The target is the addiction module toxin RelE from an unclassified Nostoc.

Target sequence: MYKIEFSPKAERAFSKLSELVREKITLKIDNLTFDPRPPGVKKLKGGKNQYRIRVENYRILYTIEDSILLILIVDLGDRKEIYKNM

Starting nanobody, numbered sequentially along its chain: QVQLQESGGGLVQPGGSLRLSCAASGDISSLNFGGWYRQSPGKQRELVATIHRRGVIIHVYSVKGRFTISRENAKNAWYLQMNSLKPEDTGVYYCHAVDRSGQDSWGQGTQVTVSS

Modelled complex:
């Protein structure tokens, strides 16, 4: 339903993950196409319409544009790495 | 491990198109990912595009809108349609698969050359 796009930062982060972690993260992202605000999601402060979901020790940071049914994966990575850039 | 064979590479002018094919020796419906990497001279091998068994597609940003990955489970194959080719797309293209255990497999590579 929603389309998924990756930012350049998210693409680079994805390419550095182990294949098993890529699988888990991709399954979580696939579920967002049907339910962009799933249980356990956290809406981030700052007015950017940004959300964060968890996969084990990893976090997925994304934005939602409901008017065009678009989810942009902004960043992803280990808890320490994603907070380091915020 | 699945055995992989690429085809469809070649020499093409800038702005041209090529279609790469990856044939797999086994049932691809159970693979986690099927995709393409490329390696330009003097550079590291980089992801171009991959398609997850659930249909999620990841493209490297520089090929967004120009390349399309697709999958045909009945033929145990996936494809890379490359349009609007640029000289920087020149390189060896490798098909790549990841099984359910996270173990990957690679093709031997096919040369793509974009030159006037």
């Amino acid at each position: 339903m929603y389309k998924i796009e990756f930012s350049p930062k998210a693409e680079r982060a994805f390419s550095k993950l182990s294949e098993l972690v890529r699988e888990k993260i991709t399954l979580k992202i696939d579920n967002l196409t049907f339910d962009p605000r799933p249980p356990g999601v956290k809406k981030l402060k700052g007015g950017k319409n940004q959300y964060r979901i968890r996969v084990e020790n990893y976090r997925i940071l994304y934005t939602i544009e409901d008017s065009i049914l678009l989810i942009l994966i902004v960043d992803l990575g280990d808890r320490k790495e994603i907070y380091k850039n915020m | 491990q699945v055995q992989l064979q690429e085809s469809g590479g070649g020499l093409v002018q800038p702005g041209g198109s090529l279609r790469l094919s990856c044939a797999a020796s086994g049932d691809i419906s159970s693979l986690n990912f099927g995709g393409w990497y490329r390696q330009s001279p003097g550079k590291q091998r980089e992801l171009v595009a991959t398609i997850h068994r659930r249909g999620v597609i990841i493209h490297v940003y520089s090929v967004k809108g120009r390349f399309t990955i697709s999958r045909e489970n009945a033929k145990n194959a996936w494809y890379l349609q490359m349009n609007s080719l640029k000289p920087e797309d020149t390189g060896v293209y490798y098909c790549h698969a990841v099984d359910r255990s996270g173990q990957d497999s690679w093709g031997q590579g096919t040369q793509v050359t974009v030159s006037s």

Every structure and binding outcome described here is computed rather than measured.

The first step is G102E, in the binder's CDR3. Relative to the starting design, it is predicted to bind far worse. Gly102 only grazes the target's Glu19 and Leu20, and the glutamate variant cannot be placed on the target with confidence. Repulsion is a plausible cause, since the change brings another acid toward Glu19, which already lies close to the binder's Asp104.

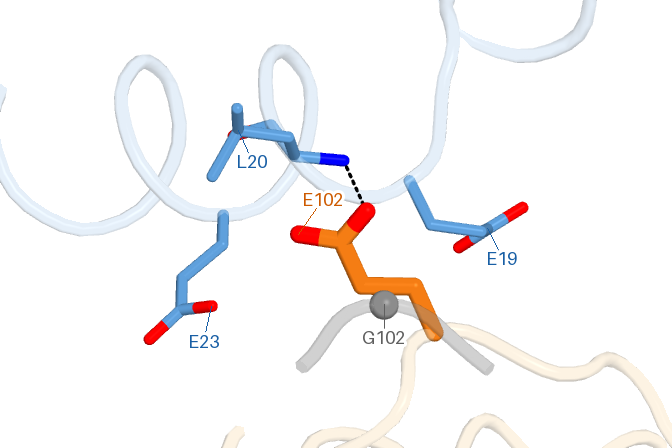
G102E is shown with the old residue in gray, the new side chain in orange, and the target's Glu19, Leu20 and Glu23 in blue. Dashes in these pictures mark polar contacts in a single prediction; the text goes by what most predictions agree on, which may be fewer bonds.

The next change is R54K, in CDR2. Our calculations indicate that it strongly disfavors complex formation. Arg54 rests against the target's Leu27 and forms a salt bridge with its Asp30, whereas lysine yields no reliable complex. Lysine keeps the positive charge, so the reach of arginine and its flat, hydrogen-bonding guanidinium group may matter as well.

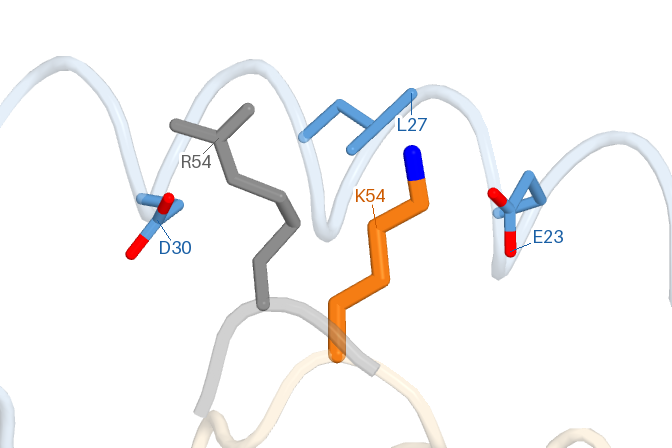
R54K is shown beside the target's Glu23, Leu27 and Asp30.

Given F33N, in CDR1, the model expects greatly diminished binding. Phe33 lies against Phe14, Arg22, Glu23 and Thr26 on the target's helices. With asparagine, the binder has no well-defined position. A small polar amide probably cannot cover the surface that the phenyl ring spans.

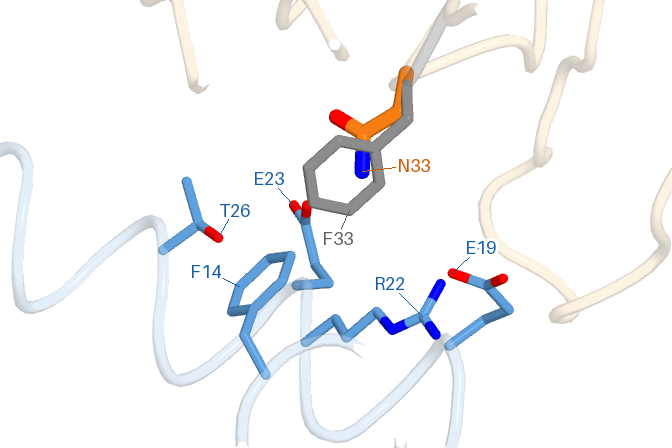
F33N is laid onto the earlier design's pose, with the target's Phe14, Arg22, Glu23 and Thr26.

Relative to the best design so far, still the starting sequence, F33T is predicted to bind far worse. The ring's contacts with the target's helices give way to an uncertain arrangement. Threonine offers a methyl group, but it is short and branches close to the backbone, so it likely falls short of the target's Phe14.

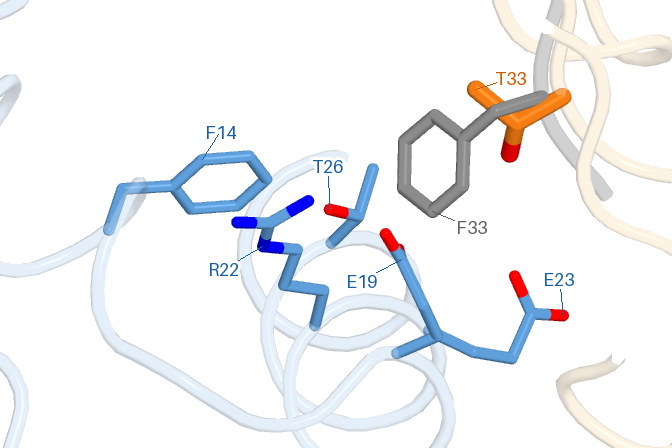
F33T is laid onto the earlier design's pose, with the target's Phe14, Arg22, Glu23 and Thr26.

The next step makes R100K, in CDR3. Our calculations indicate that it weighs heavily against complex formation. Arg100 makes only glancing contact with the target's Leu20, yet the lysine variant has no dependable placement. The charge is unchanged, and the contacts do not explain the loss.

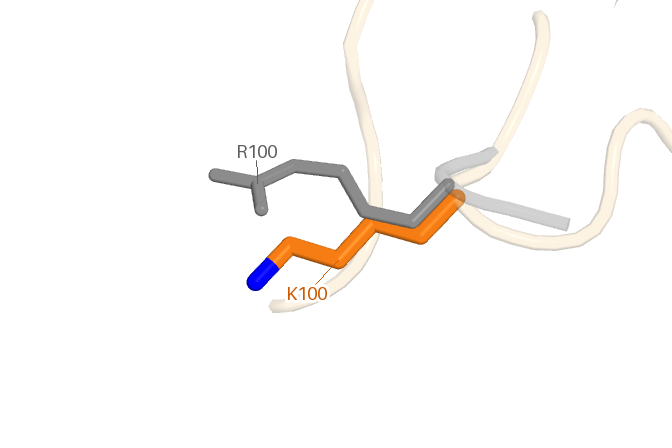
R100K is laid onto the earlier design's pose, with no target residue close enough to draw.

With H96N, also in CDR3, the model expects much weaker binding. His96 just brushes the target's Glu19, and asparagine leaves the modelled complex uncertain. So light a contact hardly accounts for the result, though the histidine may help support the base of the loop.

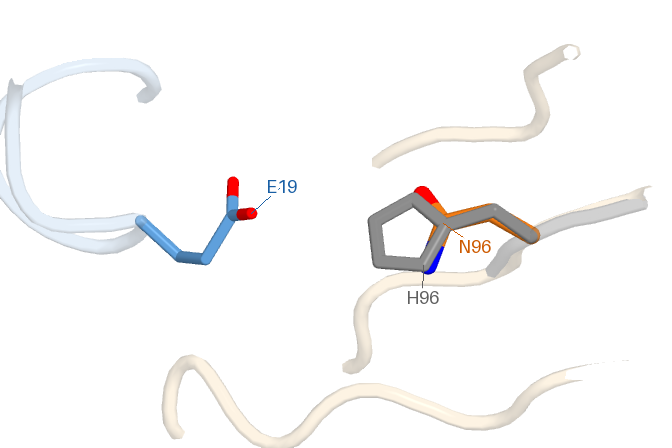
H96N is laid onto the earlier design's pose, near the target's Glu19.

Relative to the best design so far, F33H in CDR1 is predicted to bind far worse. Phenylalanine sits against the target's Phe14, Arg22, Glu23 and Thr26, while histidine gives no convincing fit. Imidazole is aromatic but smaller and more polar, which suggests that a ring alone is not enough for this patch.

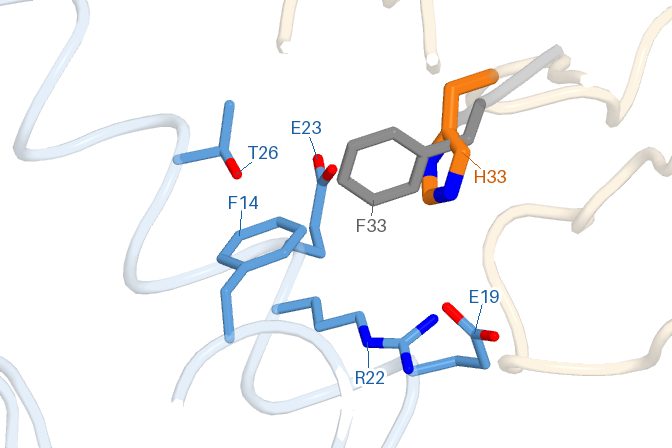
F33H is laid onto the earlier design's pose, with the target's Phe14, Arg22, Glu23 and Thr26.

For V98T, in CDR3, our calculations indicate a much less favorable complex. Val98 leans on the target's Glu19, and the threonine variant cannot be positioned reliably. The two side chains are nearly the same shape, with a hydroxyl replacing a methyl, so the position seems to need a nonpolar surface, perhaps to meet the carbon stem of the glutamate.

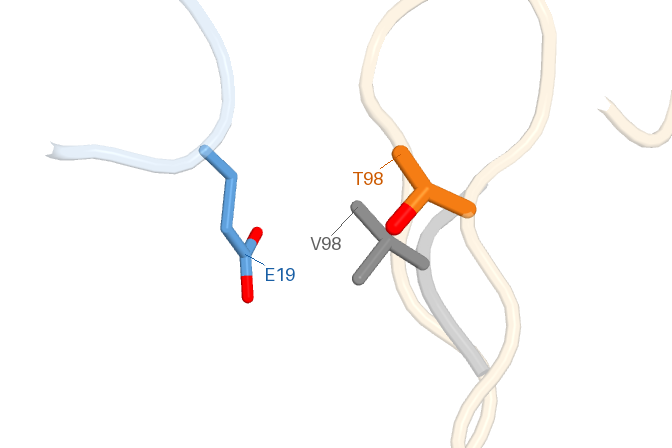
V98T is shown beside the target's Glu19.

Given H59R, in CDR2, the model expects sharply diminished binding. His59 scarcely reaches the target's Glu11. Arginine could in principle pair with that acid, but no trustworthy complex emerges, and the contacts offer no reason why.

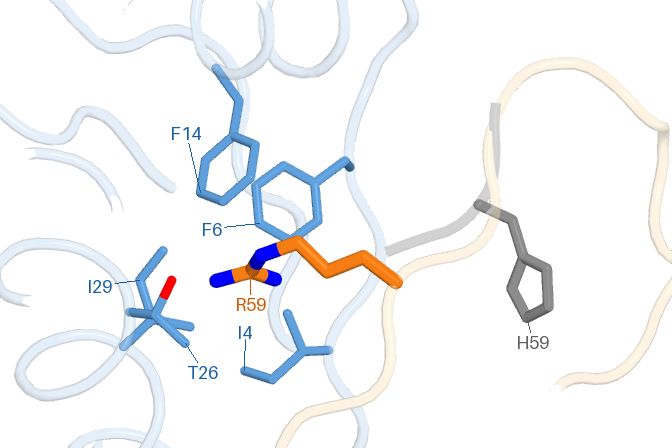
H59R is laid onto the earlier design's pose, with the target's Ile4, Phe6, Phe14, Thr26 and Ile29.

Compared with the best design so far, R54I in CDR2 is predicted to bind far worse. Isoleucine might suit the target's Leu27, but it cannot replace the arginine's salt bridge to Asp30, and the binder's placement becomes doubtful. Together with R54K, this suggests that neither charge nor nonpolar bulk is sufficient here.

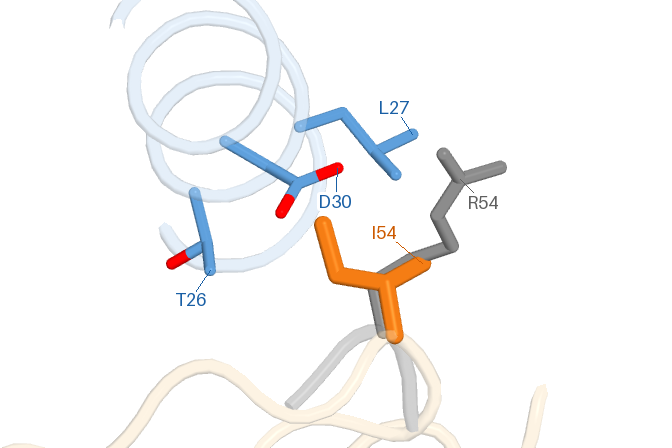
R54I is laid onto the earlier design's pose, with the target's Thr26, Leu27 and Asp30.

The next change is S101I, in CDR3. Our calculations indicate that it strongly disfavors the complex. Ser101 lightly touches the target's Leu20, a seemingly natural partner for isoleucine, but the variant settles into no clear binding mode. The contacts leave this unexplained, although a bulky branched residue could distort the loop.

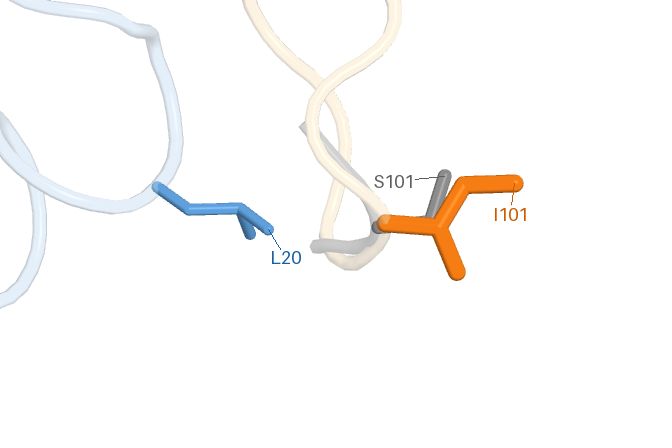
S101I is shown beside the target's Leu20.

Given R100P, in the same loop, the model expects improved binding. Pro100 only skims the target's Leu20, as arginine does, so no new contact explains the gain. Proline restricts the backbone and may hold CDR3 in a suitable shape, which the flexible lysine of R100K would not do. A positive charge appears unnecessary here. R100P is carried forward into the best design so far.

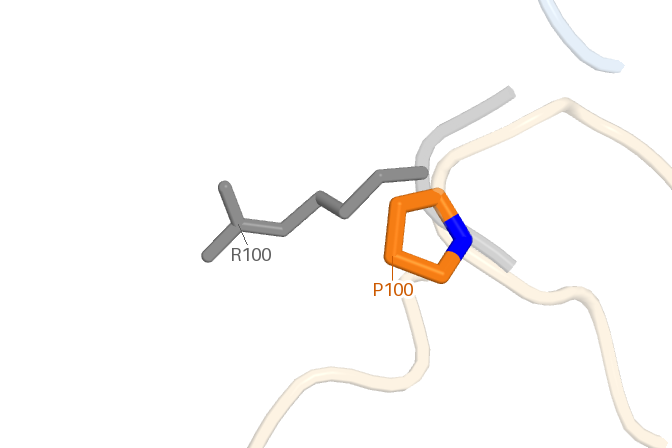
R100P is shown with no target residue close enough to draw.

Relative to this Pro100 design, F33Y in CDR1 is predicted to bind far worse. Phe33 here contacts the target's Phe14, Arg22 and Thr26, and adding a single hydroxyl leaves the complex poorly defined. The site may lack room for that group or a partner to hydrogen bond with it. Like asparagine, threonine and histidine, tyrosine is more polar than phenylalanine, which points to a preference for a plain hydrophobic ring.

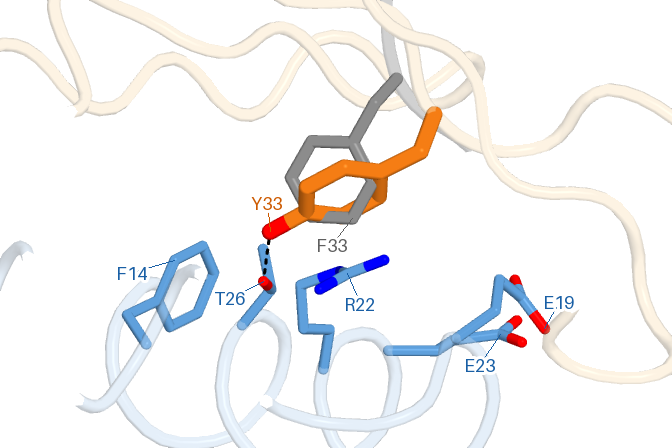
F33Y is shown among the target's Phe14, Glu19, Arg22, Glu23 and Thr26.

The next step makes G102Y, in CDR3. Our calculations indicate that it favors complex formation. Where glycine hardly meets the target's Glu19 and Leu20, Tyr102 packs against both and reaches Glu23 as well. The broad ring probably covers the leucine and the nonpolar parts of the two glutamates without bringing the negative charge of G102E. The change is kept alongside R100P.

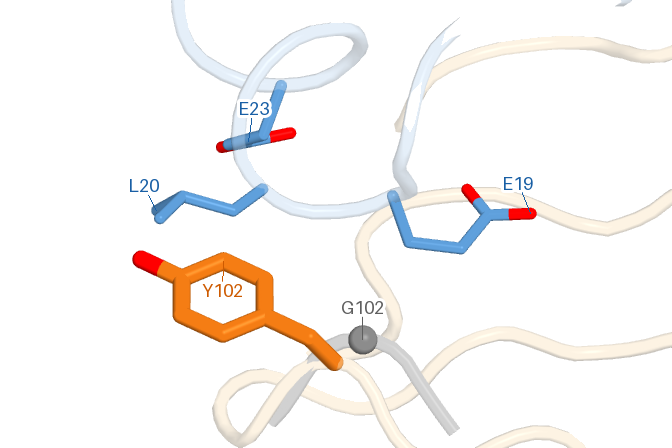
G102Y is shown beside the target's Glu19, Leu20 and Glu23.

Given H96N again, now with Pro100 and Tyr102 in place, the model expects diminished binding. His96 has a faint contact with the target's Glu19, while Asn96 has no consistent contact with the target. In CDR2, the binder's Val56 also loses its packing against the target's Phe6. That loss in another loop suggests that His96 influences how the whole nanobody sits, which would fit the result in both backgrounds. Histidine stays.

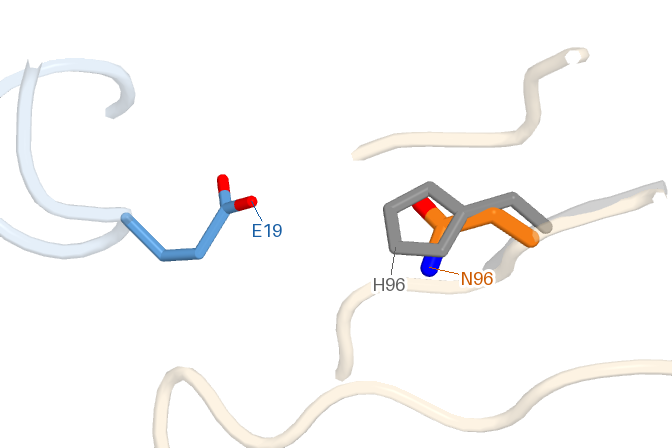
H96N is shown near the target's Glu19.

Relative to the best design so far, N32Q in CDR1 is predicted to bind far worse. Asn32 sits against the target's Glu23, and the glutamine variant has no secure placement. The amide is retained but extends one methylene further, so it may crowd a spot where the binder's His52, Arg53 and Tyr102 also meet Glu23.

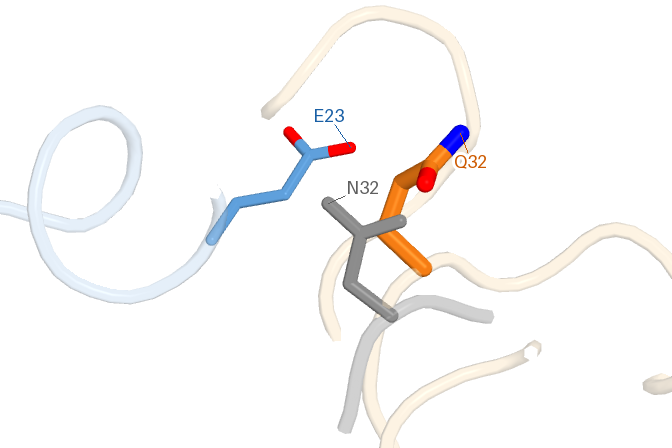
N32Q is shown beside the target's Glu23.

The best design overall is R100P/G102Y. It is predicted to bind far better than the starting nanobody, with moderate confidence in the modelled interface.

Final sequence: QVQLQESGGGLVQPGGSLRLSCAASGDISSLNFGGWYRQSPGKQRELVATIHRRGVIIHVYSVKGRFTISRENAKNAWYLQMNSLKPEDTGVYYCHAVDPSYQDSWGQGTQVTVSS

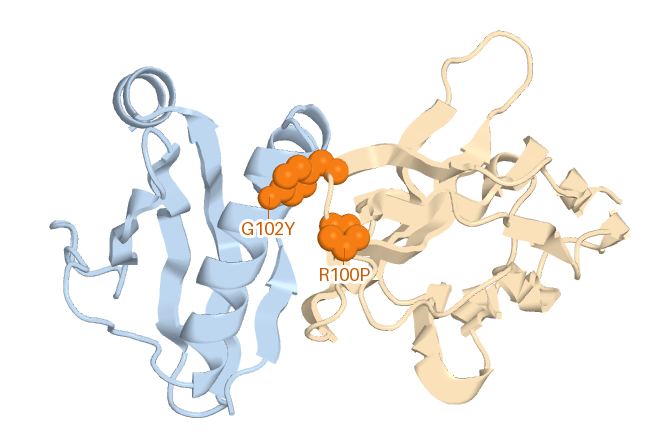
The whole final complex is shown with the target in pale blue, the binder in pale orange, and the side chains of R100P/G102Y as orange spheres.

The predictions favor a binder that covers the target's helical face from Phe14 to Asp30, combining close nonpolar packing with polar partners for its acids. At the center, they call for phenylalanine at binder position 33, against the target's Phe14, Arg22 and Thr26. Position 54 does best with arginine, paired with the target's Asp30. The target's Glu23 takes packing from the short Asn32, a hydrogen bond from His52 and a salt bridge from Arg53, although the last two are not tested by any change.

Other modelled contacts are also untested. The binder's Val56 and Ile58 lie against the target's Phe6, and the framework residues Tyr37, Tyr61 and Lys64 meet the target's Arg22, Pro8 and Glu5, respectively. The binder's Asp104 remains close to the like charge of the target's Glu19, at an unknown cost.

In CDR3, the predictions favor histidine at 96, nonpolar valine at 98, proline at 100, a small serine at 101 and an uncharged tyrosine ring at 102 to cover the target's Glu19, Leu20 and Glu23. They argue against an acid at 102, more polar side chains at 33 or 98, isoleucine at 101 and arginine at 59. They also give little reason to trust conservative substitutions, since R54K, R100K, F33Y and N32Q are each predicted to weaken binding greatly.